User: The target is an Lrp/AsnC family transcriptional regulator from unclassified Tateyamaria: MENFDQTDARILKELQQDATQSLEALGDSIGLSRNACWRRIRALEETGVITGRVALVDPEAADLGLMVFMQVRTHSHDPDWQTNFKKATRTIPNILSVYRMTGDLDYLIRARVRDMAGYDALYQQLIHLVPIADVAASFVMEEIKDGTALPL

The starting design is a 93-residue minibinder: DKNYSIYLSVHIKNEYDEETGKITKQETTLKGALILKDTDEEEEEEALELFIRKLDEMEDTFGFDELGIPPESLIKKEGNRYPFEATTTEDNN

How does it sit?

Reply: All structures and binding outcomes here are computed predictions, not measurements. The binder's first strand pairs with the target's backbone along A133 to F139, using L8, V10, I12 and N14. The binder's first helix rests E57, M58 and T61 against target M116, and F62 against target Y119 and D120. Each candidate carries binder mutations and is compared with the reference, the best design so far.

User: Could I12R+N92F boost affinity?

Reply: Yes, it is predicted to, and this becomes the reference. R12 keeps isoleucine's contacts with target Y123 and V135 and adds a salt bridge to D120, while binder Q26 gains a hydrogen bond to Y123. F92, in the third strand, makes no lasting contact, so the charge pair is the likelier cause, though neither mutation is tested alone.

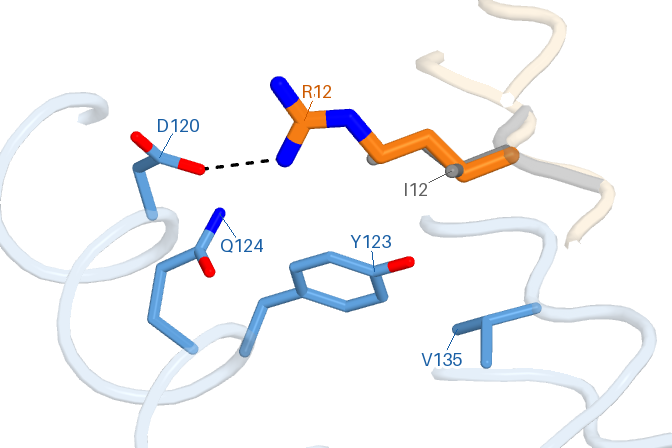
I12R near target D120, Y123 and V135, with the old side chain gray, the new orange and target residues blue. The close-ups each come from a single predicted structure, whose polar contacts are dashed; the text follows the consensus of the predictions, so the two can differ.

User: Evaluate R12V+M58L against the reference.

Reply: It probably underperforms. Valine cannot form the salt bridge, and binder Q26 loses its hydrogen bond. L58 reaches target F139 as well as M116, but binder F62 leaves F139 and binder V10 leaves target Y119.

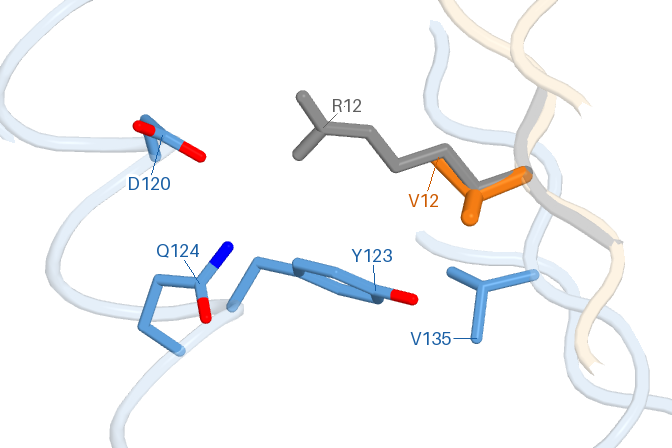
R12V near target D120, Y123 and V135.

User: I'm thinking about R12L+E57L. Worth it?

Reply: Probably not; binding is predicted to fall sharply. L12 still touches target Y123, and L57 target M116, but the bridge to D120 is gone. Removing the charge at binder position 57 may add to the cost.

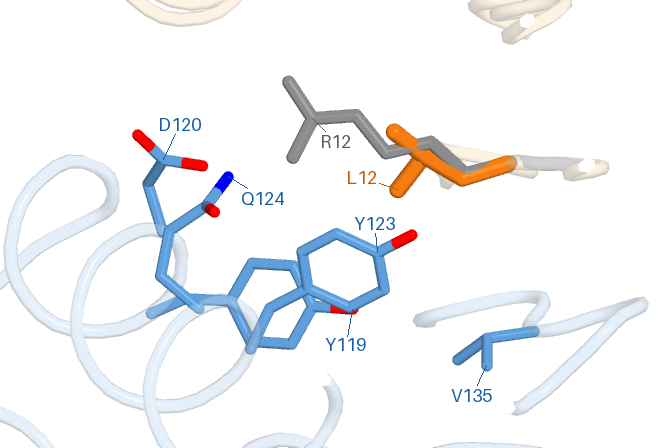
R12L near target Y119, D120 and Y123.

User: After L8V+S9W, does the binder attach better?

Reply: No, it is expected to attach less well. V8 meets target M116 and F139 but gives up leucine's backbone hydrogen bond to F139 and its contact with M141, which binder K54 also loses. W9 leans on target S138, which serine only grazed, apparently without compensating.

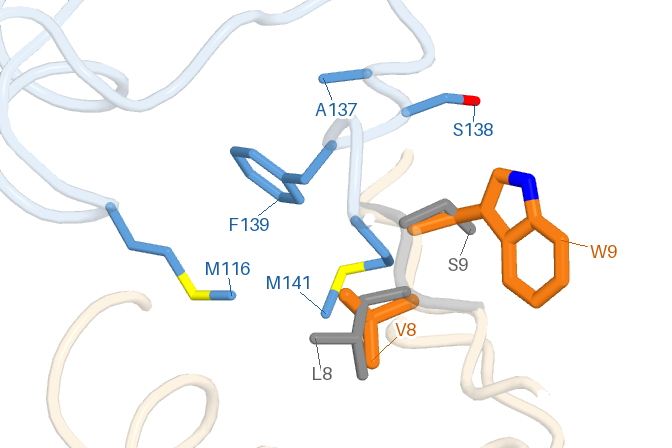
L8V+S9W near target M116, S138, F139 and M141.

User: Would V10G+F62K outcompete the reference?

Reply: No, it is predicted to lose badly. Glycine keeps the backbone bond to target A137 but has no side chain to cover Y119 and F139. K62 only brushes target D120, where phenylalanine also lay against M116, Y119 and F139. Both mutations probably uncover the same hydrophobic patch.

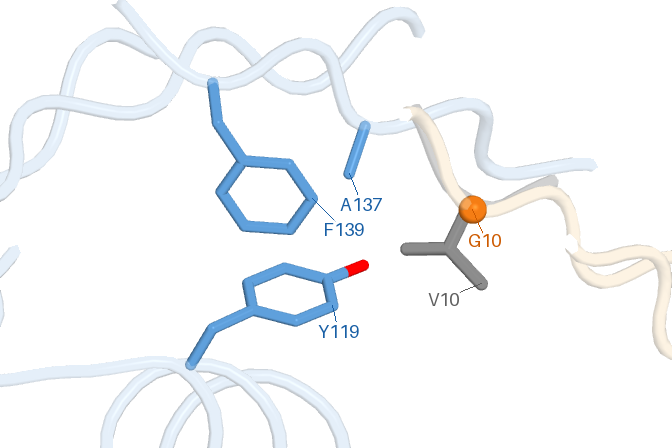
V10G near target Y119, A137 and F139.

User: Could H11V+N14Y strengthen binding?

Reply: No, a large drop is predicted. In the reference, H11 hydrogen-bonds to target D134, and N14 to Y123 and the backbone of I132 and A133. This candidate cannot be placed reliably on the target, so disruption of that polar network is only an inference.

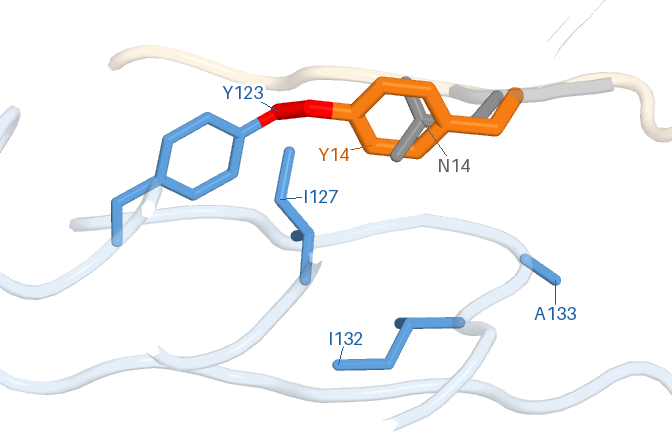
N14Y with target Y123, I132 and A133.

User: How does L8G+V10D compare with the reference?

Reply: It probably falls far short. G8 hardly reaches target F139 or M141 and loses its backbone bond. D10 stays paired with target A137 but puts a charge against F139. A more flexible strand and the cost of burying a carboxylate could both contribute.

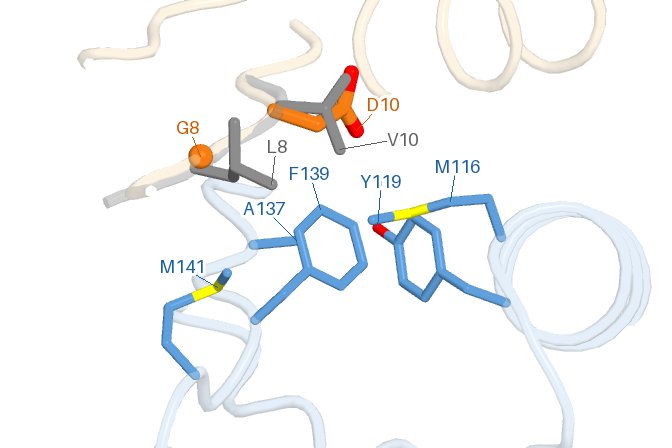
L8G+V10D near target A137, F139 and M141.

User: Is K31R+E59F worth making?

Reply: Probably, yes. A gain in binding is predicted, and this becomes the reference, retaining I12R+N92F. Neither binder position 31, in the second strand, nor 59, in the first helix, steadily touches the target before or after, so the contacts do not explain the gain.

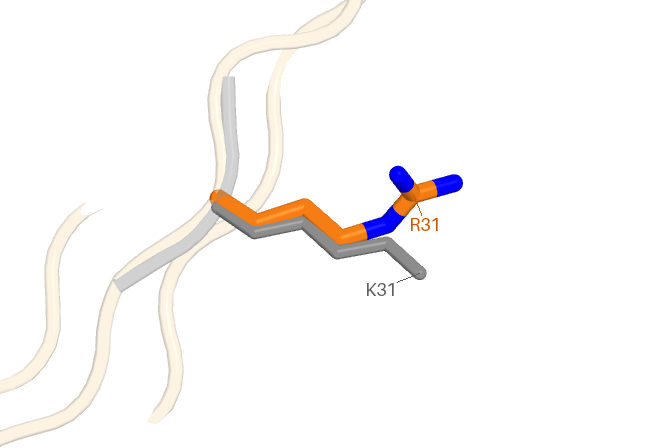
K31R, with no target residue close enough to draw.

User: Does T61V+D65T make the binder hold on better?

Reply: No, predicted binding is about as before. Valine resembles threonine in shape and sits against the same target residues, M116 and A117, suggesting the hydroxyl is dispensable. Binder loop position 65 makes no stable contact either way.

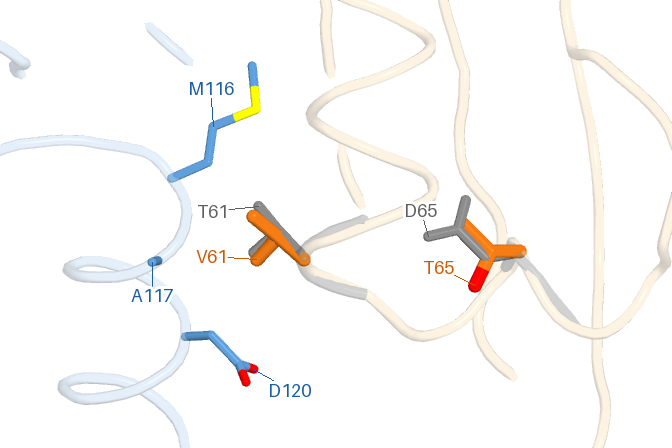
T61V+D65T with target M116, A117 and D120.

User: Would I6L+K54R beat the reference for the target?

Reply: Plausibly not; they are modelled as evenly matched. L6, in the first strand, preserves isoleucine's contact with target M141. R54, in the helix, leaves M141 and only skims M116, so lysine's contact seems unnecessary here.

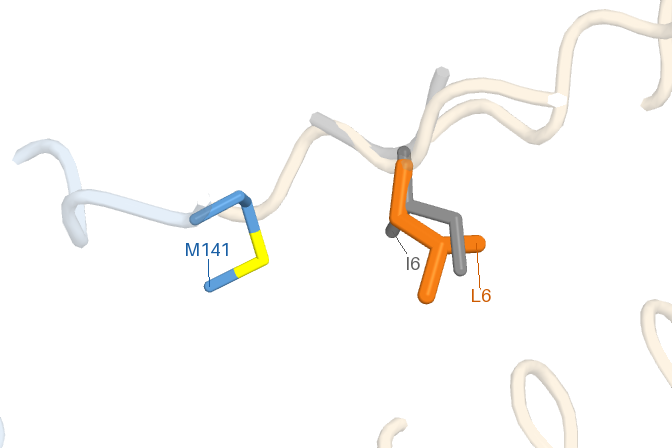
I6L near target M141.

User: Could H11F+E57A raise affinity?

Reply: No, computed binding is much weaker. F11 still touches target A136 but cannot supply histidine's hydrogen bond to D134. A57 no longer reaches target M116, and binder Y16 stops packing against target I132. Either mutation could be responsible.

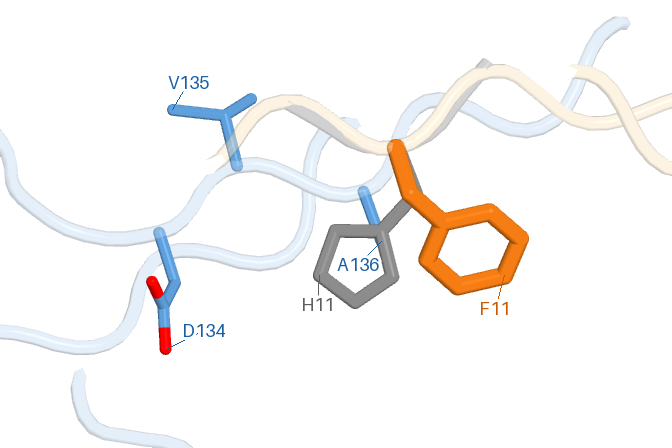
H11F near target D134, V135 and A136.

User: Assess R12E+F62I against the reference.

Reply: It probably performs far worse. E12 gains a hydrogen bond to target Y123 but replaces the salt bridge with a like charge beside D120. I62 keeps none of phenylalanine's contacts. Repulsion and lost packing plausibly add up.

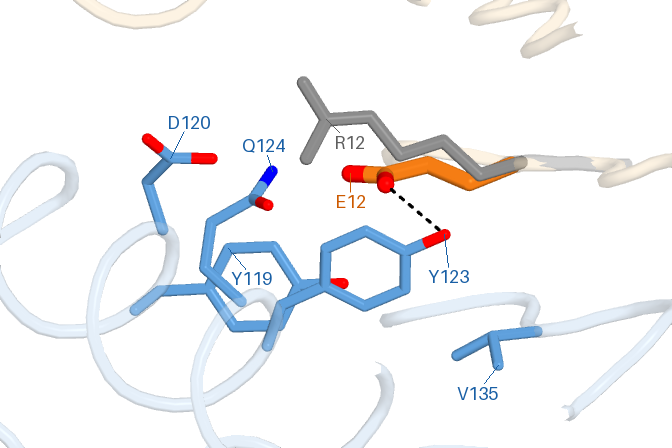
R12E near target Y119, D120 and Y123.

User: I'm considering I6Q+T61Q. Any benefit?

Reply: Probably not; binding is predicted to fall. Q6 retains the contact with target M141, and Q61 adds a hydrogen bond to D120 while staying on M116 and A117. However, binder E57 loses target M116 and binder F62 loses target F139, which may outweigh the new bond.

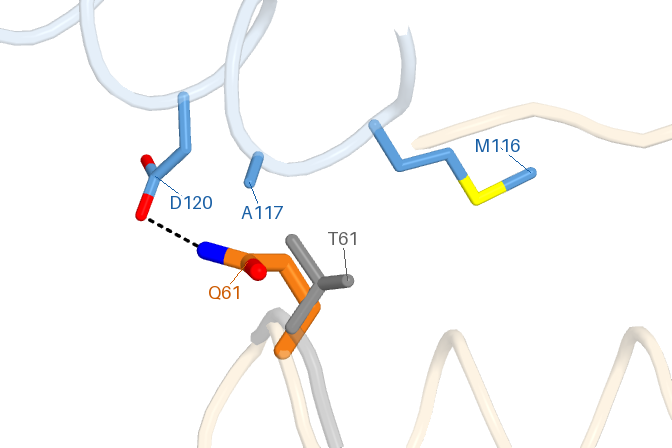
T61Q near target M116, A117 and D120.

User: With R12T+N14I, does the binder attach more firmly?

Reply: No, a weaker hold is expected. T12 loses the bridge to target D120. I14 keeps the backbone pairing with A133 but trades asparagine's hydrogen bonds to Y123 and I132 for packing against Y123 and I127. The added nonpolar contact seems insufficient to replace these polar links.

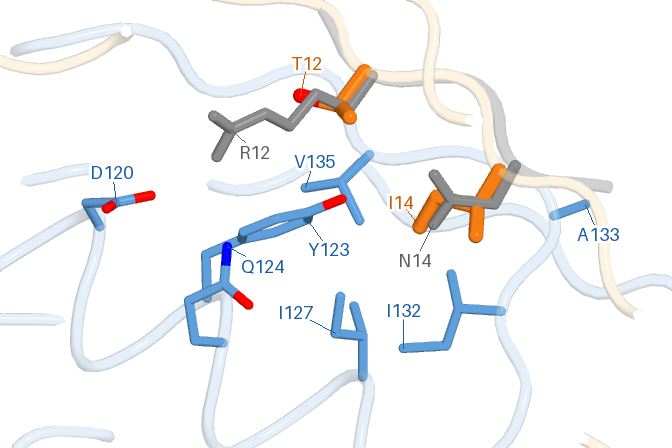
R12T+N14I near target D120, Y123, I127 and I132.

User: Would K13L+D91Y win out over the reference?

Reply: Plausibly not; predicted binding is level. L13, in the first strand, rests on target D134, which lysine scarcely touched, but leucine offers a carboxylate little. Binder position 91, in the third strand, stays out of steady contact.

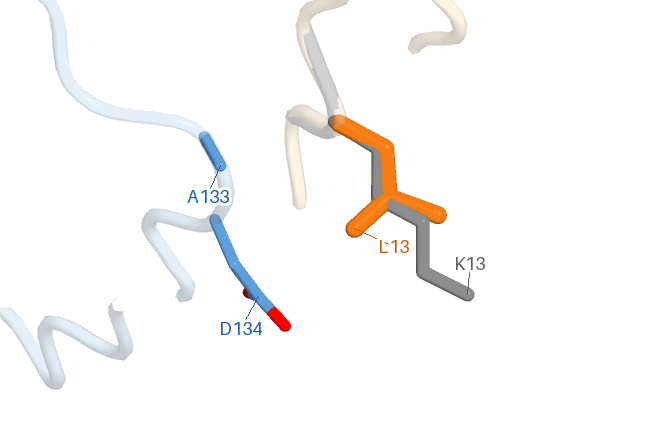
K13L near target A133 and D134.

User: Could L8F+M58K improve binding?

Reply: No, it is predicted to weaken greatly. F8 loses the backbone bond to target F139 and the packing against M141, perhaps because the ring fits poorly. K58 still touches target M116 but brings a charge to it, and binder E57 and T61 both lose that methionine.

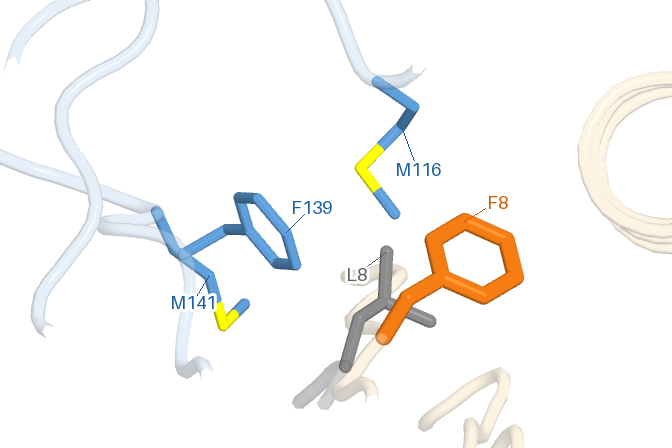
L8F near target M116, F139 and M141.

User: Which design is best overall?

Reply: The one carrying I12R+K31R+E59F+N92F, which has a confidently modelled interface and is predicted to bind better than the start: DKNYSIYLSVHRKNEYDEETGKITKQETTLRGALILKDTDEEEEEEALELFIRKLDEMFDTFGFDELGIPPESLIKKEGNRYPFEATTTEDFN

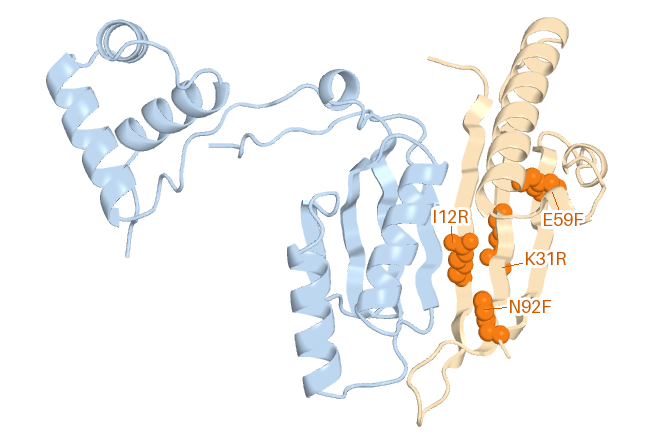
The final complex, with the target pale blue, the binder pale orange and side chains that differ from the start as orange spheres.

User: What does this target want from a binder?

Reply: The predictions favor a strand paired along target A133 to F139, with a helix covering M116. Because mutations come in pairs, individual preferences are inferred.

At the hydrophobic end, they favor binder L8 against target M141, V10 against F139, and aromatic F62 across M116, Y119 and F139, with binder M58 and E57 retained beside M116. At the polar end, they favor positive R12 facing target D120, and hydrogen-bonding side chains: H11 for D134, and N14 for Y123 and the I132 backbone. Binder K31R+E59F is worth keeping, though its benefit is unexplained.

Conservative changes at binder positions 6, 54 and 61 appear tolerated. The predictions argue against shrinking or enlarging L8, putting glycine or new charges into the hydrophobic patch, removing the ring at 62 or the positive charge at 12, and trading H11 or N14 for more hydrophobic side chains.